The target is an HPt domain-containing protein from Spiribacter.

Target sequence: MNADDFDKEAGLACVEGDEALYEAVLTVFHQQITEEFAELPAALRDGRDAPVARQVHTLKGSAGSVGAKRLEAAASAIDRRLKADQWPLEEALIDELDAALRSAAESLRPMI

Starting nanobody (VHH), numbered sequentially along the chain: EVQLVESGGGLVQAGGSLRLSCVASGIDFRLLVMAWYRQPPGNERDWVATIALDKISYADSVKGRFTVSRDNAKNTLYLQMNSLEPEDTATYYCWDIFDNIWGQGTLVTVSS

In silico complex, binder last:
Amino acid sequence: MNADDFDKEAGLACVEGDEALYEAVLTVFHQQITEEFAELPAALRDGRDAPVARQVHTLKGSAGSVGAKRLEAAASAIDRRLKADQWPLEEALIDELDAALRSAAESLRPMI
Amino acid sequence: EVQLVESGGGLVQAGGSLRLSCVASGIDFRLLVMAWYRQPPGNERDWVATIALDKISYADSVKGRFTVSRDNAKNTLYLQMNSLEPEDTATYYCWDIFDNIWGQGTLVTVSS
């Protein structure tokens, strides 16, 4: 697991230090980012609506819980813009989210 | 938005049993990474158990007495509590870890 993408110690806190349980949590997280959130960057480019804003907020939370630092930061930057009603989003923010999603998914692939 | 509602609490004699339910409702919810916590009167919330996929971890104080289960078809998380003691008196909460959503809690009172 790449330390640039994941802080394992922070992520273990959500499972009270149980490593086997953390692996199960990461399996769920991998499914979330490769299925549910795979199209989130494209949806953000299409426009702003409540379901898309909710997905960003959820991704920020789940990334934070598992210690996915880069992905959490990318989602947080967008979440702050949406909550402040600052639209349209800069393409660079959406590009970073897309890159962070891909990097996190690749970091997790050997483990699942 | 995901909402969680706990139920099944009540007054029970020491040595008795209760089954708590946590029903999830809302758009785009899943009960994939969930926890039970409890808050004894006048104290902080204490961890009880966490479930992710088929892995479950319990606090030492409840191991062998409490069992977590999940019925995905009903969007419900259960906590079966056996051999209850007065120290188990608390408001019990379920937590959707990835969405960072807590229920309102259900009170369990165990009398001597």

All structures and all gains or losses in binding described here are computed predictions, and none has been checked by experiment.

## Trial 1: T50I

The CDR2 replacement T50I is predicted to be tolerated, ranking level with the starting design, which remains the running best. Threonine rests against target L21, and isoleucine keeps that contact while also reaching target V15. The added nonpolar contact looks suitable but brings no evident advantage.

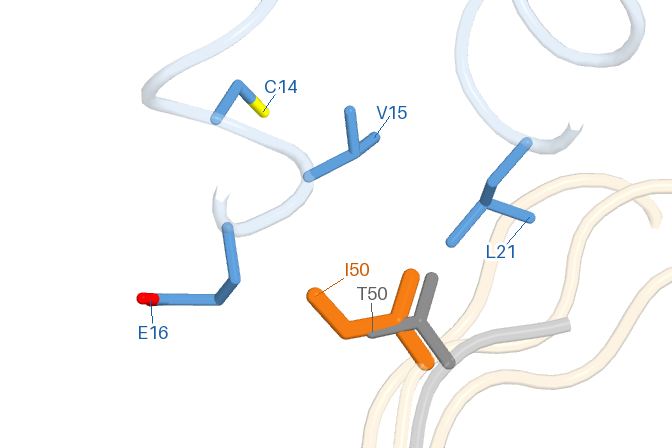
T50I beside target V15 and L21, with the old side chain gray, the new one orange and target residues blue. Throughout, dashed lines are the polar contacts of just the one model drawn; only those that persist from model to model count as bonds in the text.

## Trial 2: D99R

With D99R in CDR3, the design ranks higher and becomes the running best. Aspartate only grazes target T58, whereas arginine lies against it and forms a salt bridge with target E36. The gain probably comes from exchanging a negative charge near an acidic site for a positive one on a side chain long enough to reach it.

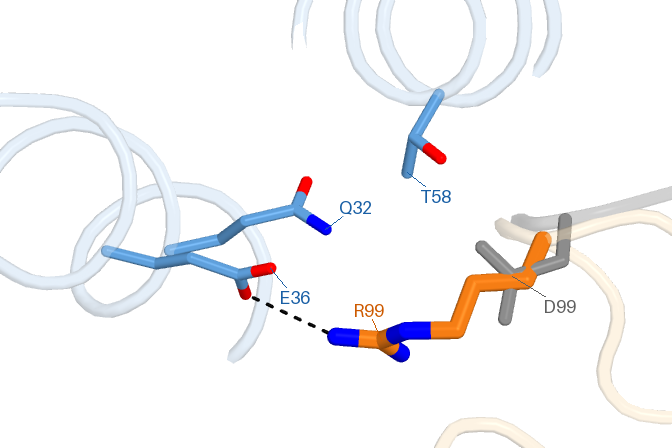
D99R with target Q32, E36 and T58.

## Trial 3: T50L, L53N, F98H

Together, T50L, L53N and F98H rank far lower than the running best. The variant cannot be placed reliably on the target, so its contacts are unknown. Previously, binder T50 met target L21, binder L53 covered target A24, T27 and V28, and binder F98 sat among target V25, V28, F29, S62, S65 and V66. Polar groups may suit these largely nonpolar surfaces poorly, but no single replacement can be blamed.

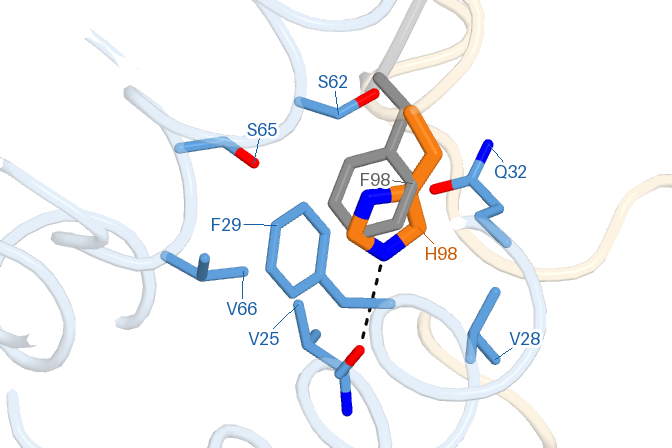
F98H with target residues including V25, V28, F29 and S62.

## Trial 4: L53V, S57I, I97L, F98N

The combination of L53V, S57I, I97L and F98N is predicted to be severely damaging. No dependable arrangement of the complex emerges. Isoleucine lacks the hydroxyl of binder S57, which hydrogen-bonds to target D18, and asparagine gives up the broad nonpolar face of binder F98. Either loss could matter, as could the two milder replacements.

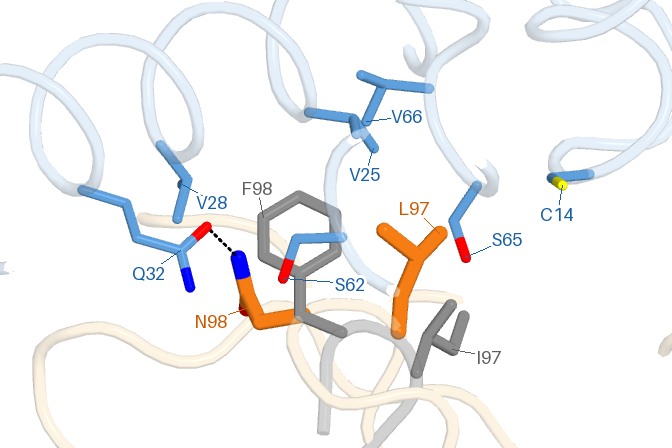
F98N and I97L with target C14, V25, V28 and S65.

## Trial 5: A52S

A52S alone ranks far below the running best. In CDR2, the alanine methyl group fits against target A24 and V25; with serine, the binder's placement becomes uncertain. A likely explanation is that this close, nonpolar contact has little room for a hydroxyl and no partner to compensate for the water it must shed.

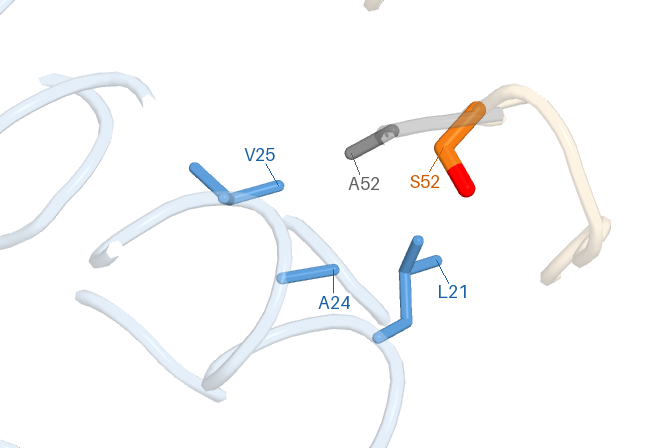
A52S with target L21, A24 and V25.

## Trial 6: F98V

The single replacement F98V is predicted to be strongly damaging. Valine still meets target V28 and F29 and makes a backbone hydrogen bond to target S62, but it loses target V25, S65 and V66. CDR2 also suffers: binder A52 loses target A24 and V25, and binder K55 loses target L21. The short, branched side chain seems to fill the site poorly, perhaps shifting how the whole nanobody sits.

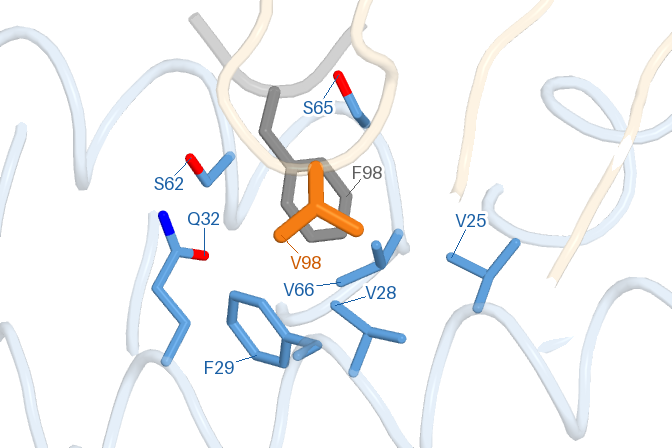
F98V among target V25, V28, F29, S62, S65 and V66.

## Trial 7: L31T

L31T in CDR1 leaves the ranking about unchanged and is not carried forward. Leucine leans on target Q31, while threonine only brushes target V28. The leucine contact therefore appears to contribute little.

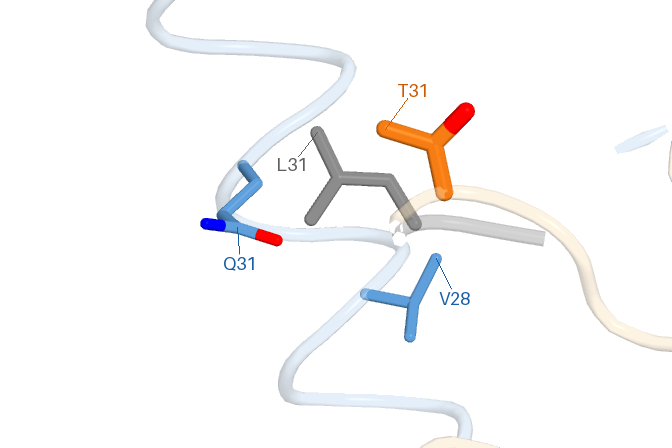
Binder L31T beside target V28 and Q31.

## Trial 8: L53A, K55Y, I97F

The set L53A, K55Y and I97F is predicted to be advantageous, and all three enter the running best. Where binder I97 scarcely reached target C14 and S65, phenylalanine engages both, along with target V15 and V25. Binder Y55 retains the lysine's contacts with target L21 and A24 and adds target A20. Binder A53 gives up target A24 and T27, keeping only a light touch on target V28.

Elsewhere, binder R30 gains a salt bridge to target E35 and binder L31 meets target Q32, while binder W47, S57 and F98 lose packing against target E16, D18 and S65, respectively. The new rings plausibly cover enough nonpolar surface to outweigh the losses, although the three effects cannot be separated.

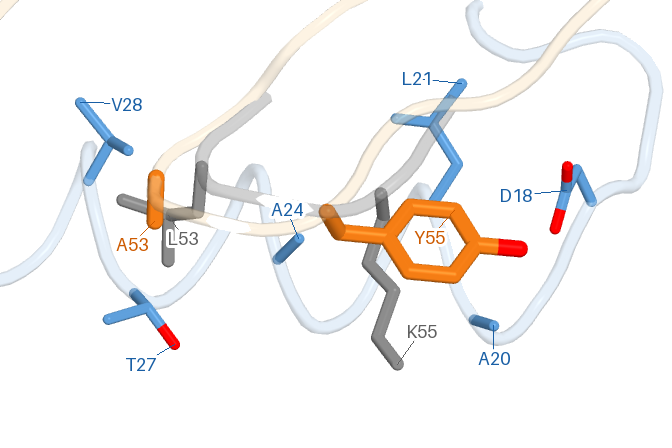
K55Y and L53A with target A20, L21, A24, T27 and V28.

## Trial 9: S57L

S57L ranks about the same as the running best, which keeps its serine. Leucine trades the hydrogen bond to target D18 for packing against target E16, D18 and L21. Binder Y55 now hydrogen-bonds to that aspartate, binder W47 regains target E16, and binder L31 loses target Q32. These exchanges appear to cancel out.

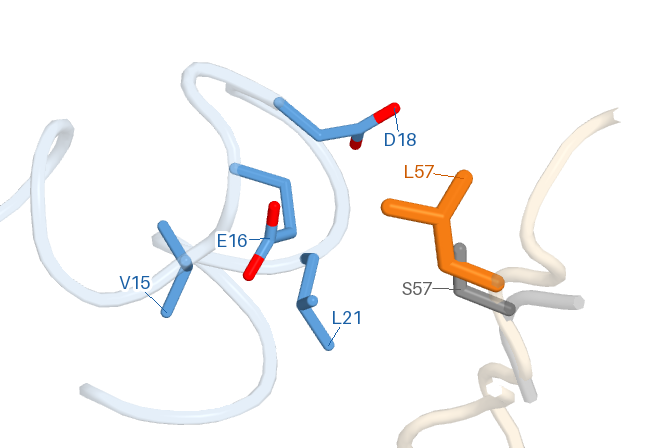
S57L with target V15, E16, D18 and L21.

## Trial 10: F97K

The design ranks lower with F97K. Lysine donates a hydrogen bond to the backbone of target C14 but forfeits the ring's packing against target C14, V15, V25 and S65. Binder L31 also loses target Q32. The polar bond seems a poor substitute for covering this mostly hydrophobic patch.

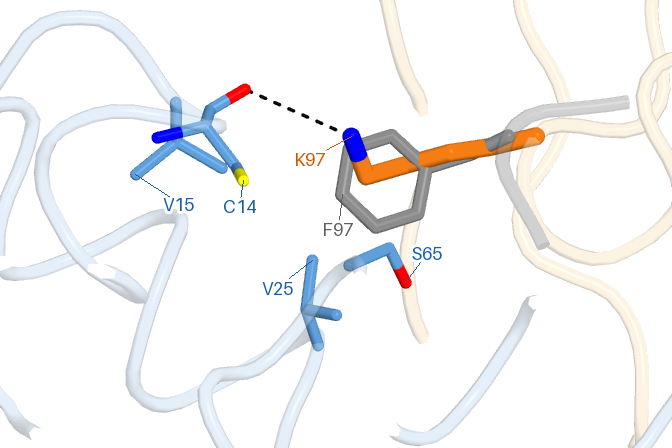
F97K with target C14, V15, V25 and S65.

## Trial 11: L31F, A53Y, F97L, F98T

Combining L31F, A53Y, F97L and F98T is predicted to be highly damaging. The modelled complex is too uncertain to assign contacts. Both CDR3 rings that met target V25 are gone, and new rings occupy positions that faced target V28, Q31 and Q32. Threonine shares the shape of the valine that fared badly at binder position 98, making it a suspect, though not an isolated cause.

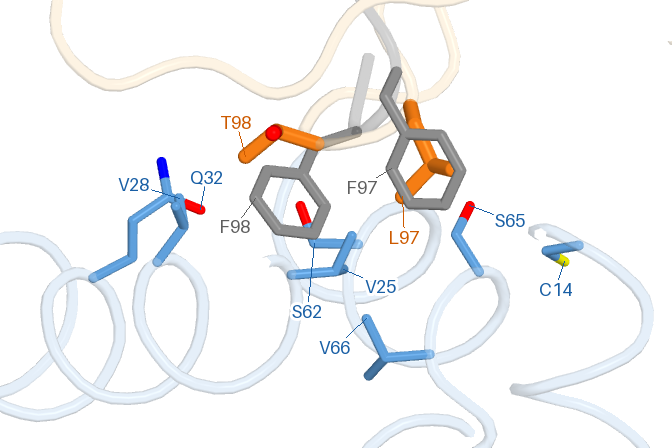
F98T and F97L with target C14, V25, V28 and S65.

## Trial 12: I27L, L31V, A52P, Y55Q

A variant carrying I27L, L31V, A52P and Y55Q ranks much lower. It has no trustworthy position on the target. Proline may distort CDR2 where alanine met target A24 and V25, and glutamine removes the ring that covered target A20, L21 and A24. The share of each replacement, including those in CDR1, is unknown.

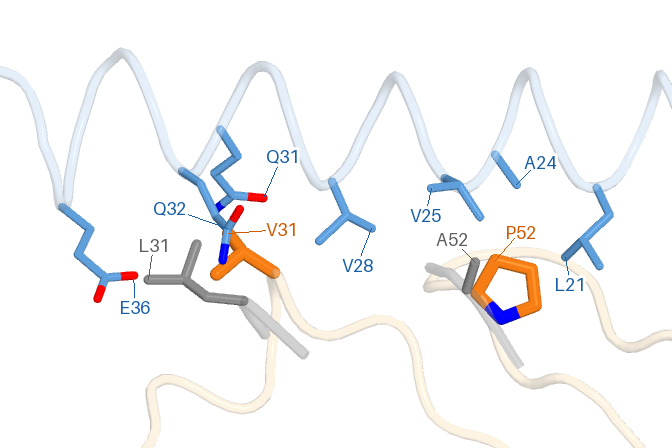
A52P and L31V, with the variant laid onto the earlier design's pose, near target A24, V25, Q31 and Q32.

## Trial 13: L31A, Y55F, F97W

L31A, Y55F and F97W are jointly predicted to be very damaging. Tryptophan keeps target C14 and V15 but loses target V25 and S65, so the larger ring may fit less well. Alanine only skims target V28 and Q32, where leucine lay against target Q31 and Q32. Binder F55 preserves the tyrosine's contacts, binder S57 loses its hydrogen bond to target D18, and binder F98 regains target S65. These modest shifts do not fully explain so large a drop.

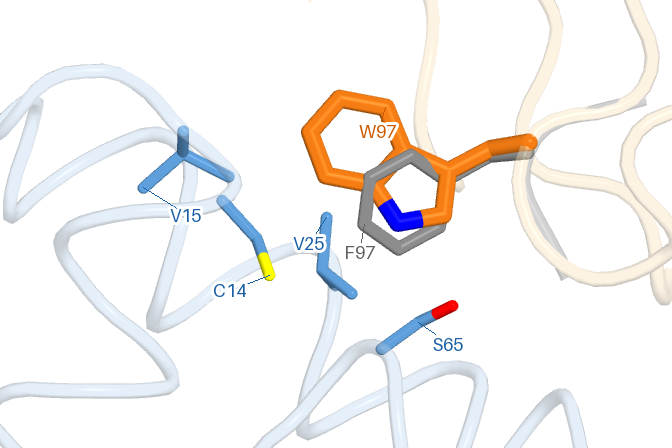
F97W with target C14, V15, V25 and S65.

## Trial 14: S57L, F98Y, R99P

With S57L, F98Y and R99P, the design ranks far lower. Its binding geometry is unresolved. Because S57L was tolerated alone, suspicion falls on CDR3: proline cannot form the salt bridge to target E36 and constrains the loop, while tyrosine adds a hydroxyl to a ring that sat against target V25, V28 and F29.

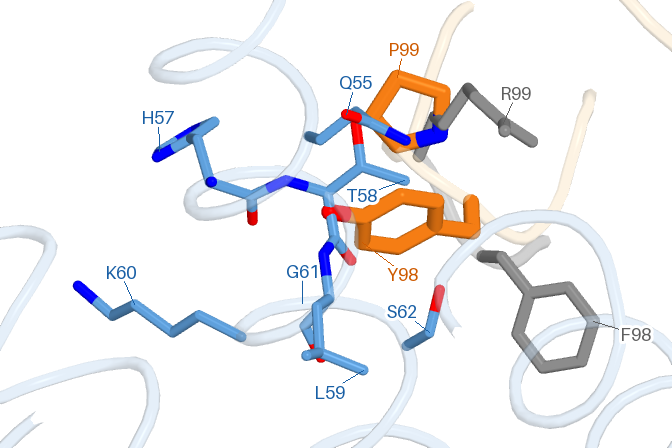
F98Y and R99P, with the variant laid onto the earlier design's pose, near target T58, G61 and S62.

## Trial 15: V33T, Y55R, S57R

The replacements V33T, Y55R and S57R rank far beneath the running best. Threonine makes only faint contact with target V25 and V28, which valine met closely. Binder R55 keeps target A24 but loses target A20 and L21. Binder R57 forms a salt bridge with target D18 in place of the serine's hydrogen bond, apparently too little to offset the lost nonpolar packing.

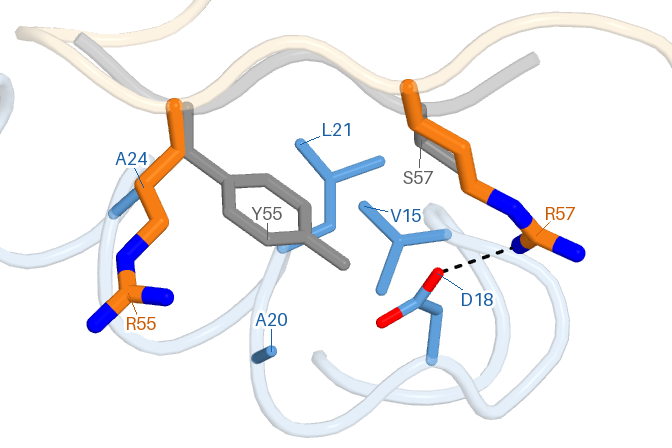
Y55R and S57R with target D18, A20, L21 and A24.

## Trial 16: D28P, L31S, M34V, F98L

Together, D28P, L31S, M34V and F98L rank higher and give a new running best. Binder L98 loses target V25 but keeps target V28, F29, Q32 and S62, adding a backbone hydrogen bond to that serine. Valine made this bond too, so leucine's longer nonpolar reach more plausibly distinguishes them.

Binder S31 exchanges packing against target Q31 and Q32 for glancing contact with target V28 and Q31. Binder positions 28 and 34 have no lasting target contact before or after, so any effect may come through loop shape. The gain cannot be assigned to one replacement.

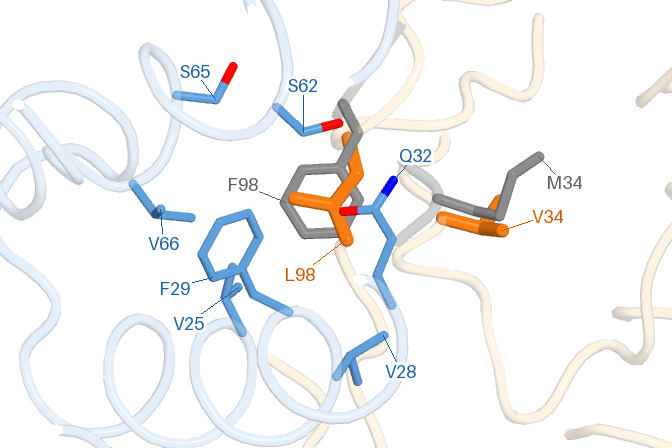
F98L and M34V, shown with target V25, V28, F29, Q32 and S62.

## The resulting design

The overall best is the design from trial 16, which carries D28P, L31S, M34V, L53A, K55Y, I97F, F98L and D99R. It ranks far higher than the start, and its interface is predicted with confidence.

Final sequence: EVQLVESGGGLVQAGGSLRLSCVASGIPFRSLVVAWYRQPPGNERDWVATIAADYISYADSVKGRFTVSRDNAKNTLYLQMNSLEPEDTATYYCWDFLRNIWGQGTLVTVSS

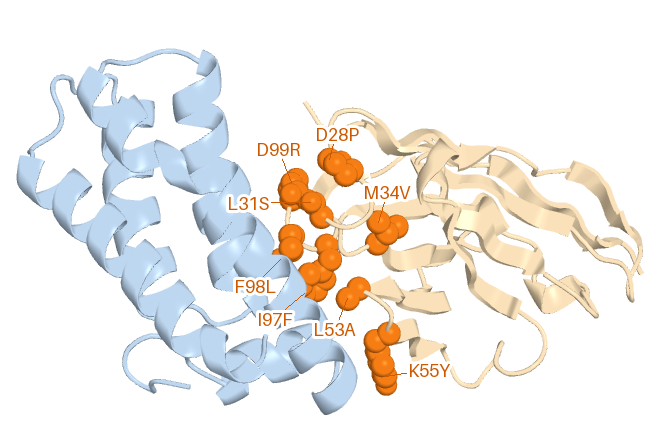
The whole final complex, with the target pale blue, the binder pale orange and side chains that differ from the start as orange spheres.

## What this target wants from a binder

The predictions favor close nonpolar coverage of the target helix bearing L21, A24, V25, V28 and F29. On the binder, this means leucine or phenylalanine at 98, a small alanine at 52 and phenylalanine at 97, which extends the coverage to target C14 and V15. Valine at 33 and tyrosine at 55 also appear suitable, though their evidence comes only from combined replacements.

Around this core, the favored design complements the target's acidic residues. Binder R99 pairs with target E36, the only gain traced to a single replacement. Binder R30 pairs with target E35, and binder S57 hydrogen-bonds to target D18. Binder positions 31, 50 and 57 allow some variation.

The clearest things to avoid in the binder are serine at 52, valine at 98 and lysine at 97. Polar residues at 98 and tryptophan at 97 are also suspect, but were tried only alongside other changes. In these predictions, a new polar bond is most useful when it leaves the nonpolar core intact.